# A nanobody against a Dps family stress response protein

The target was a Dps family DNA-binding stress response protein from Mycoplasmatota.

Target sequence: MEINLNRYFANLNTLFYNVLNYHWNVTGGLFLTLHKLYNEQYDFLFEKIDVLAEIMKSKGEFPVARFDQFKKLSDLETKESKNYKARTTIEELIKQFEFMNELTLEYGKISGDDLALVDYFTEMNQFFNKQLYFLRQFLK

Starting nanobody, numbered sequentially along the chain: EVQLVESGGGVVQPGGSLRLSCVASRISVSNNVMAWYRQTPGNQRDWLATIHKGGDTLYADSVKGRFTVSRDNAKNTVYLQMNSLRPEDTALYYCRDKLTGYWGQGTLVTVSS

Structure prediction before any mutation:
Amino acid sequence: MEINLNRYFANLNTLFYNVLNYHWNVTGGLFLTLHKLYNEQYDFLFEKIDVLAEIMKSKGEFPVARFDQFKKLSDLETKESKNYKARTTIEELIKQFEFMNELTLEYGKISGDDLALVDYFTEMNQFFNKQLYFLRQFLK
Amino acid sequence: EVQLVESGGGVVQPGGSLRLSCVASRISVSNNVMAWYRQTPGNQRDWLATIHKGGDTLYADSVKGRFTVSRDNAKNTVYLQMNSLRPEDTALYYCRDKLTGYWGQGTLVTVSS
């Protein structure tokens, strides 16, 4: 079976929207710190969504662009917009980043000699590891 | 708590087939991302196959075309059909729920001539 890049792409878009939601809706004494951290996270994710879409286009593939298709293909789920305690957002993002990081490793392993994809997934792996390190420090 | 119980391992000759099962409790396999890994002594666990919520699958190059992951939602069970087995497929095989992070206990597959 060939690589289904739209599966990864859909999960990445879902993650992007969840980080946005937590950026808007986190509350409490850590608000300003997490608000800024989540801003940096979704900026990076937005850039990498576009990079992956353009890699797909270069291969003659079409990145999915319809919300119903994102929902169908994503394993991660979007979350309700509401106030969230800081700890809740941290714990949720740890779970989601761990899932994405493992998916990133799987996609990296099956990318073979495709240097653009190997480079892409290597950078994503580095990003997720760094964010997991940051998020876990809040729980100590 | 989530439990994953693998079974179906055993001894088989090269070229043979086995079907592994992973029975889940406290989660629904259809609402999760299920994967198979294997481990040889002294090495990290190697990812083999994933079945996503929507049912589509992803395979490591080393097993593509020989192994098939599937699920039976009514039995809350994930399968790994292993065909054309080789001695290098000898390992302890694990099921994992990737959204929760839980591992099964493993089932041993030995491929020997």
């Amino acid at each position: 079976m060939e690589i289904n890049l739209n599966r990864y792409f859909a999960n990445l878009n879902t993650l992007f929207y969840n980080v946005l939601n937590y950026h808007w809706n986190v509350t409490g004494g850590l608000f300003l710190t997490l608000h800024k951290l989540y801003n940096e996270q979704y900026d990076f994710l937005f850039e990498k969504i576009d990079v992956l879409a353009e890699i797909m286009k270069s291969k003659g593939e079409f990145p999915v662009a319809r919300f119903d298709q994102f929902k169908k293909l994503s394993d991660l789920e979007t979350k309700e917009s509401k106030n969230y305690k800081a700890r809740t957002t941290i714990e949720e993002l740890i779970k989601q980043f761990e899932f994405m990081n493992e998916l990133t490793l799987e996609y990296g392993k099956i990318s073979g000699d495709d240097l653009a994809l190997v480079d892409y997934f290597t950078e994503m792996n580095q990003f997720f590891n760094k964010q997991l390190y940051f998020l876990r420090q809040f729980l100590k | 708590e989530v439990q994953l119980v693998e079974s179906g391992g055993g001894v088989v000759q090269p070229g043979g087939s086995l079907r592994l099962s992973c029975v889940a409790s406290r989660i629904s396999v259809s609402n999760n991302v299920m994967a198979w890994y294997r481990q040889t002594p002294g090495n990290q666990r190697d990812w083999l196959a994933t079945i996503h919520k929507g049912g589509d699958t992803l395979y490591a190059d080393s097993v593509k075309g020989r192994f098939t992951v599937s699920r039976d939602n009514a039995k809350n069970t994930v399968y790994l059909q292993m065909n054309s087995l080789r001695p290098e497929d000898t390992a302890l095989y694990y099921c994992r729920d990737k959204l929760t992070g839980y591992w099964g206990q493993g089932t041993l597959v030995t491929v020997s001539s």

All structures and outcomes described here were predicted by computation, and none was checked by experiment.

## Around the target's Tyr107 and Ile110

The first variant, L58M with K98Y, scored far below the starting design, which served as the reference. In the binder's CDR2, Leu58 had rested against target Tyr107 and Ile110, while Lys98 in CDR3 had lain along target Phe99 and Glu102 and formed a salt bridge with Glu106. Tyrosine removed that positive charge and methionine added flexibility, but the variant could not be placed reliably, so its contacts were unknown.

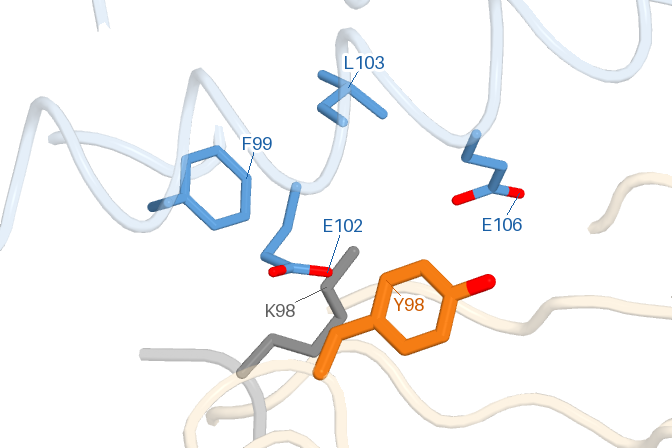
K98Y, with the old side chain in gray, the new one in orange, and target Phe99, Glu102, Leu103 and Glu106 in blue. Dashes in these pictures mark polar contacts in a single prediction; the text counts only contacts that most of the models share.

Combining L58R with Y59L sharply decreased predicted affinity. Binder Tyr59 had only grazed target Ile110, whereas Leu58 had sat against both Ile110 and Tyr107. No dependable binding mode emerged. A charged arginine may have suited this hydrophobic patch poorly, although loss of the neighbouring aromatic ring could also have mattered.

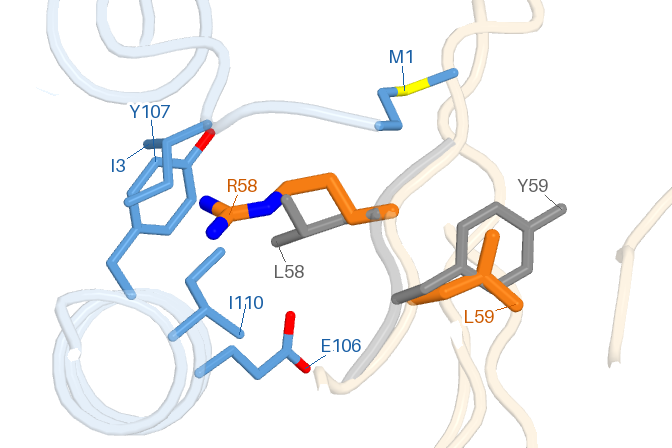
L58R and Y59L, overlaid on the reference pose, near target Glu106, Tyr107 and Ile110.

G54S with L58R also scored far below the reference. Gly54 in the binder's CDR2 had made only marginal contact with target Arg7, and the variant's position was uncertain. The shared arginine at position 58 was a plausible cause of both losses, but it was never tried alone.

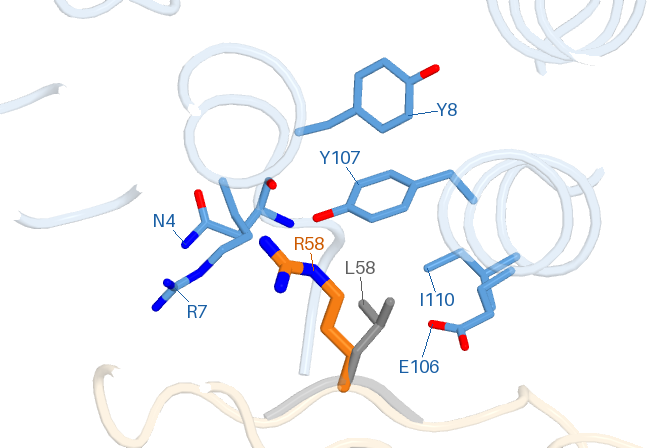
L58R, superimposed on the reference pose, with target Arg7, Tyr107 and Ile110.

## The charged contacts

Predicted affinity decreased steeply with D56T and L99V. Binder Asp56 in CDR2 had formed a hydrogen bond to target Asn4 and a salt bridge with Arg7, and binder Leu99 in CDR3 had leaned on target Phe99. The new contacts were unresolved, but threonine cannot supply a negative charge, and the shorter valine may have fallen short of the ring.

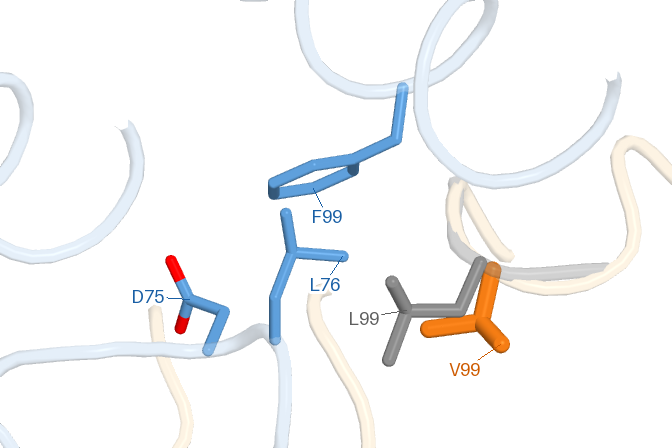
L99V, laid onto the reference pose, beside target Asp75, Leu76 and Phe99.

The variant carrying K53N and R96K scored far below the reference. Binder Lys53 in CDR2 had held target Asp75 through packing and hydrogen bonds involving the backbone, and had paired with Glu77. Binder Arg96 in CDR3 had paired with target Glu102. Asparagine is shorter than lysine and neutral, while lysine keeps arginine's charge without its broad hydrogen-bonding group, so either salt bridge may have suffered. No reliable complex was available to tell.

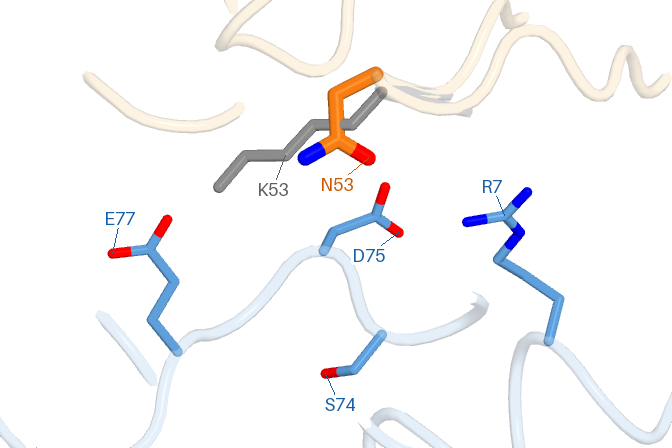
K53N, overlaid on the reference pose, with target Ser74, Asp75 and Glu77.

H52T and K53L together caused a large decrease in predicted affinity. His52 in the binder's CDR2 had nestled against target Arg7 and Asp75 and hydrogen-bonded to the latter. Shrinking it while removing the adjacent positive charge probably weakened the hold on the target loop carrying Asp75 and Glu77, although the variant's placement was too uncertain to show this.

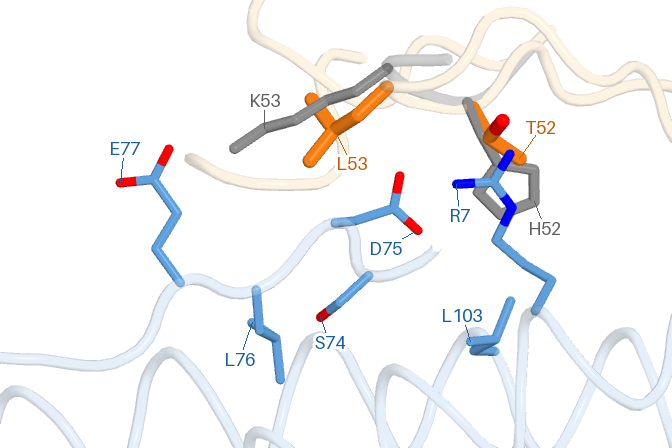
H52T and K53L, laid onto the reference pose, near target Arg7, Asp75, Glu77 and Leu103.

## The target's Phe99 helix and its surroundings

With L58V and L99M, the nanobody scored far below the reference. The two binder leucines had covered target Tyr107 and Ile110 at one spot and Phe99 at the other. Both replacements were hydrophobic, yet no convincing complex was predicted, which suggested that side-chain length and shape mattered at one or both positions.

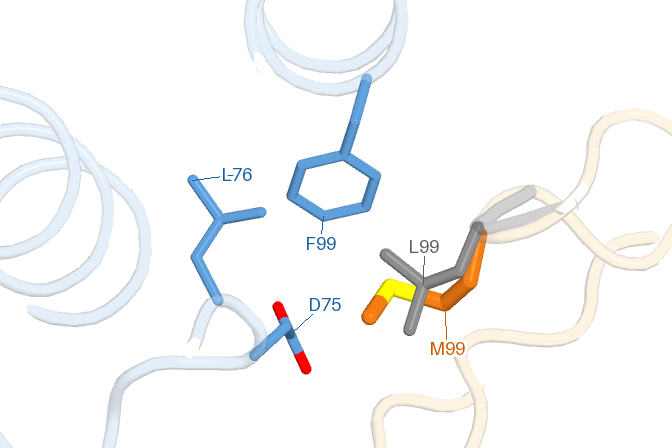
L99M, superimposed on the reference pose, with target Asp75, Leu76 and Phe99.

Pairing T50P with K98R greatly decreased predicted affinity. Both original binder residues had engaged target Glu106, Thr50 in CDR2 by a hydrogen bond and Lys98 by a salt bridge. Arginine preserved the charge, but proline lacks a hydroxyl and can distort a strand. With no trustworthy placement, the two effects could not be separated.

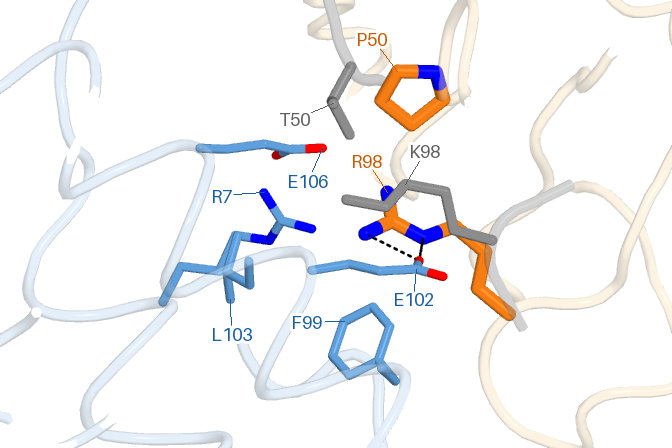
T50P and K98R among target Phe99, Glu102, Leu103 and Glu106.

The G54W and L99R variant scored far below the reference. It put a bulky ring where binder Gly54 had just brushed target Arg7, and a charge where binder Leu99 had met target Phe99. Its contacts could not be assigned, leaving crowding, loop strain and lost hydrophobic packing as possible explanations.

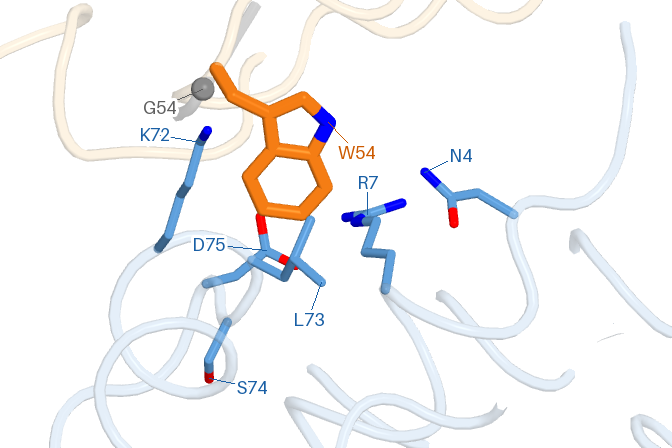
G54W near target Asn4, Arg7, Ser74 and Asp75.

A large decrease in predicted affinity followed H52P with Y59M. The model did not settle on a binding mode. Proline could not reproduce the hydrogen bond from binder His52 to target Asp75 and may have bent CDR2. Binder Tyr59 had hardly touched the target, but could have supported the nanobody's own fold.

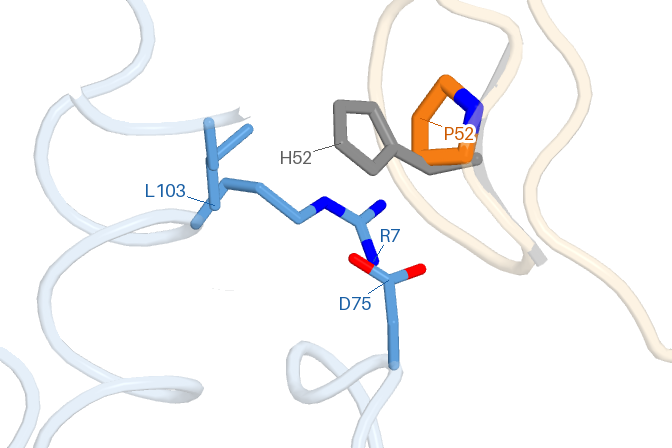
H52P, overlaid on the reference pose, with target Arg7, Asp75 and Leu103.

R96Y and L99F together scored far below the reference. In the binder's CDR3, tyrosine removed the charge that had paired with target Glu102, and phenylalanine replaced the leucine facing target Phe99. Aromatic rings can pack well together, but no credible complex showed them doing so here.

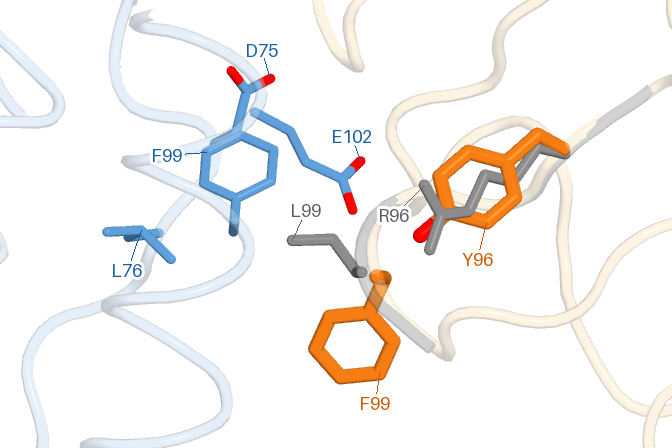
R96Y and L99F, laid onto the reference pose, beside target Leu76, Phe99 and Glu102.

## CDR2 and the neighbouring binder loops

K53H with T57V decreased predicted affinity by a wide margin. Binder Thr57 had made no consistent contact with the target, whereas Lys53 had reached target Glu77. Histidine is shorter and mostly neutral, so a lost salt bridge would fit this result and those with asparagine and leucine. The variant's orientation was unclear, however, and an indirect effect of Val57 remained possible.

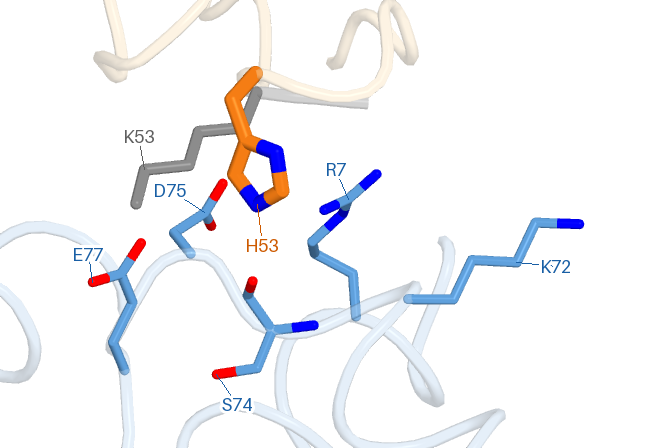
K53H, superimposed on the reference pose, near target Ser74, Asp75 and Glu77.

The variant with D56M and L99I scored far below the reference. Methionine, like threonine earlier, removed the binder's negative charge beside target Arg7, and isoleucine changed the branching of the side chain facing target Phe99. Either could have contributed, and the new interface could not be modelled with confidence.

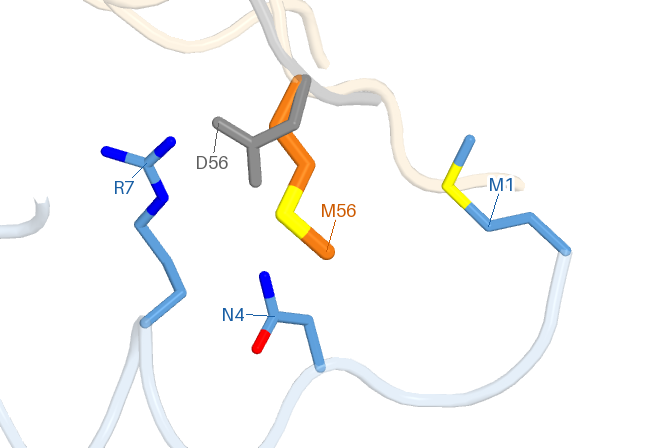
D56M, overlaid on the reference pose, with target Met1, Asn4 and Arg7.

Predicted affinity decreased sharply for V33P with L58I, so the starting design remained the reference. Val33 in the binder's CDR1 had touched both target Asp75 and Phe99. Proline may have altered that loop, or isoleucine may have fitted target Tyr107 and Ile110 less well than leucine. No clear docking geometry emerged to distinguish these ideas.

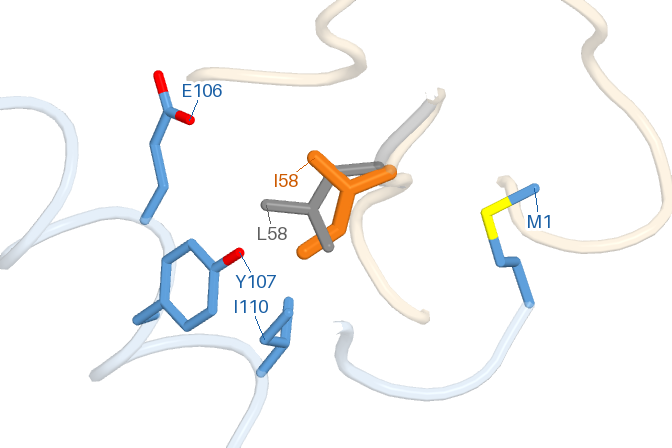
L58I, laid onto the reference pose, beside target Glu106, Tyr107 and Ile110.

N32T with H52F scored above the reference, and both mutations were carried forward. Position 32 in the binder's CDR1 made no consistent target contact before or after. Binder Phe52 gave up histidine's hydrogen bond to target Asp75, still lay against Arg7 and Asp75, and additionally reached Leu103. The larger, nonpolar ring probably gained more from packing than it lost in hydrogen bonding, although an indirect contribution from Thr32 could not be excluded.

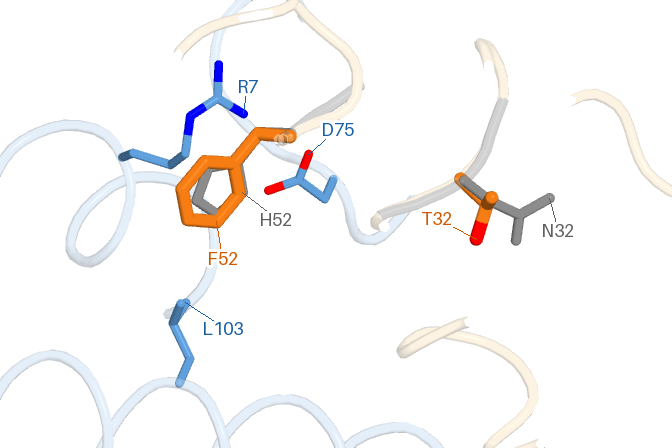
H52F and N32T with target Arg7, Asp75 and Leu103.

Adding G54D and K98L to this reference increased predicted affinity, and the variant became the reference in turn. Binder Asp54 formed a salt bridge with target Arg7, which glycine had only skimmed. Binder Leu98 kept the packing against target Phe99 and Glu102, but lacked the salt bridges that Lys98 had made with Glu102 and Glu106 in the preceding reference. Elsewhere, the binder's framework Tyr37 came to rest against target Glu102, and binder Asp56 stopped packing against Arg7.

The added charge pair, a better nonpolar fit beside target Phe99, or both could explain the gain. Serine and tryptophan, tried earlier at position 54, offered no such charge, while tyrosine and arginine at 98 were larger and more polar than leucine.

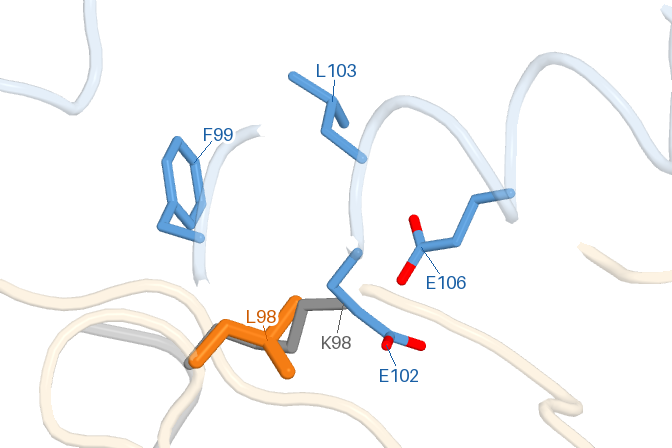
K98L among target Phe99, Glu102, Leu103 and Glu106.

F52I with L58W scored far below the updated reference, and neither mutation was kept. Binder Phe52 had lain against target Arg7 and Leu103, and Leu58 against Tyr107 and Ile110. The variant had no reliable placement. Isoleucine may have lacked the ring's reach, and tryptophan may have been too bulky for the leucine's site.

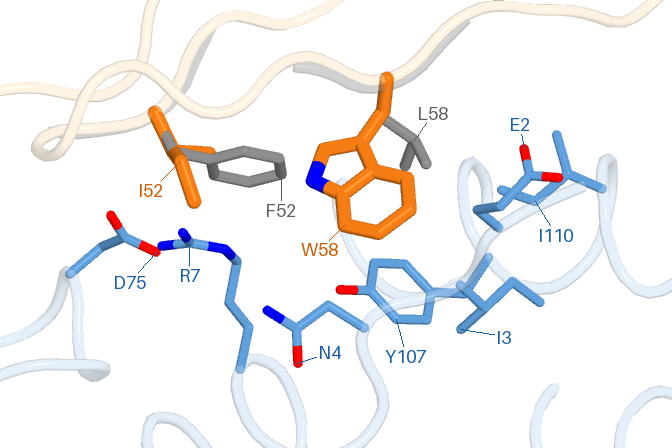
F52I and L58W, overlaid on the reference pose, near target Arg7, Asp75, Tyr107 and Ile110.

## The interface as a whole

The best design carried N32T, H52F, G54D and K98L. It scored far above the starting nanobody, and its interface was predicted with confidence.

Final sequence: EVQLVESGGGVVQPGGSLRLSCVASRISVSNTVMAWYRQTPGNQRDWLATIFKDGDTLYADSVKGRFTVSRDNAKNTVYLQMNSLRPEDTALYYCRDLLTGYWGQGTLVTVSS

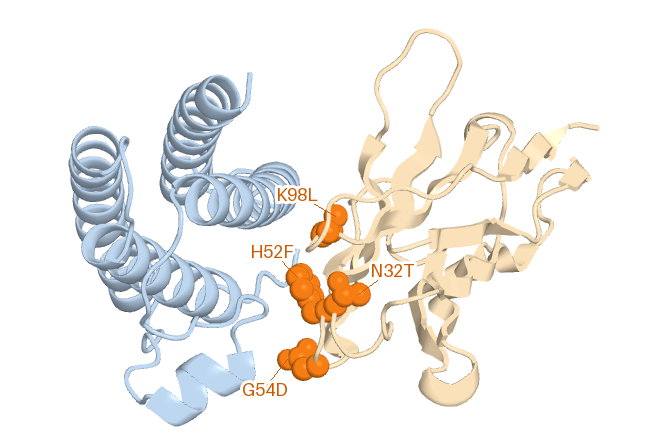
The final complex, with the target in pale blue, the binder in pale orange and the side chains changed by N32T, H52F, G54D and K98L as orange spheres.

The predictions favored nonpolar side chains along the target's helical face. Binder Val33, Leu98 and Leu99 gathered around target Phe99, the aromatic Phe52 spanned target Arg7 and Leu103, and Leu58 covered target Tyr107 and Ile110, with framework Trp47 also against Ile110.

Around that packing, the favored design matched the target's charges. Binder Asp54 and Asp56 paired with target Arg7, while binder Lys53, Lys64 and Arg96 paired with target Glu77, Glu2 and Glu102, respectively. Hydrogen bonds linked binder Lys53 to target Asp75, Tyr37 to target Glu102, and Trp47 and Thr50 to target Glu106.

Because mutations always came in pairs, the cautions for single positions remained inferences. The predictions argued against replacing the binder's leucines at 58 and 99, even with similar residues, removing the charges at 53, 56 or 96, shrinking the ring at 52, or placing proline at 33, 50 or 52.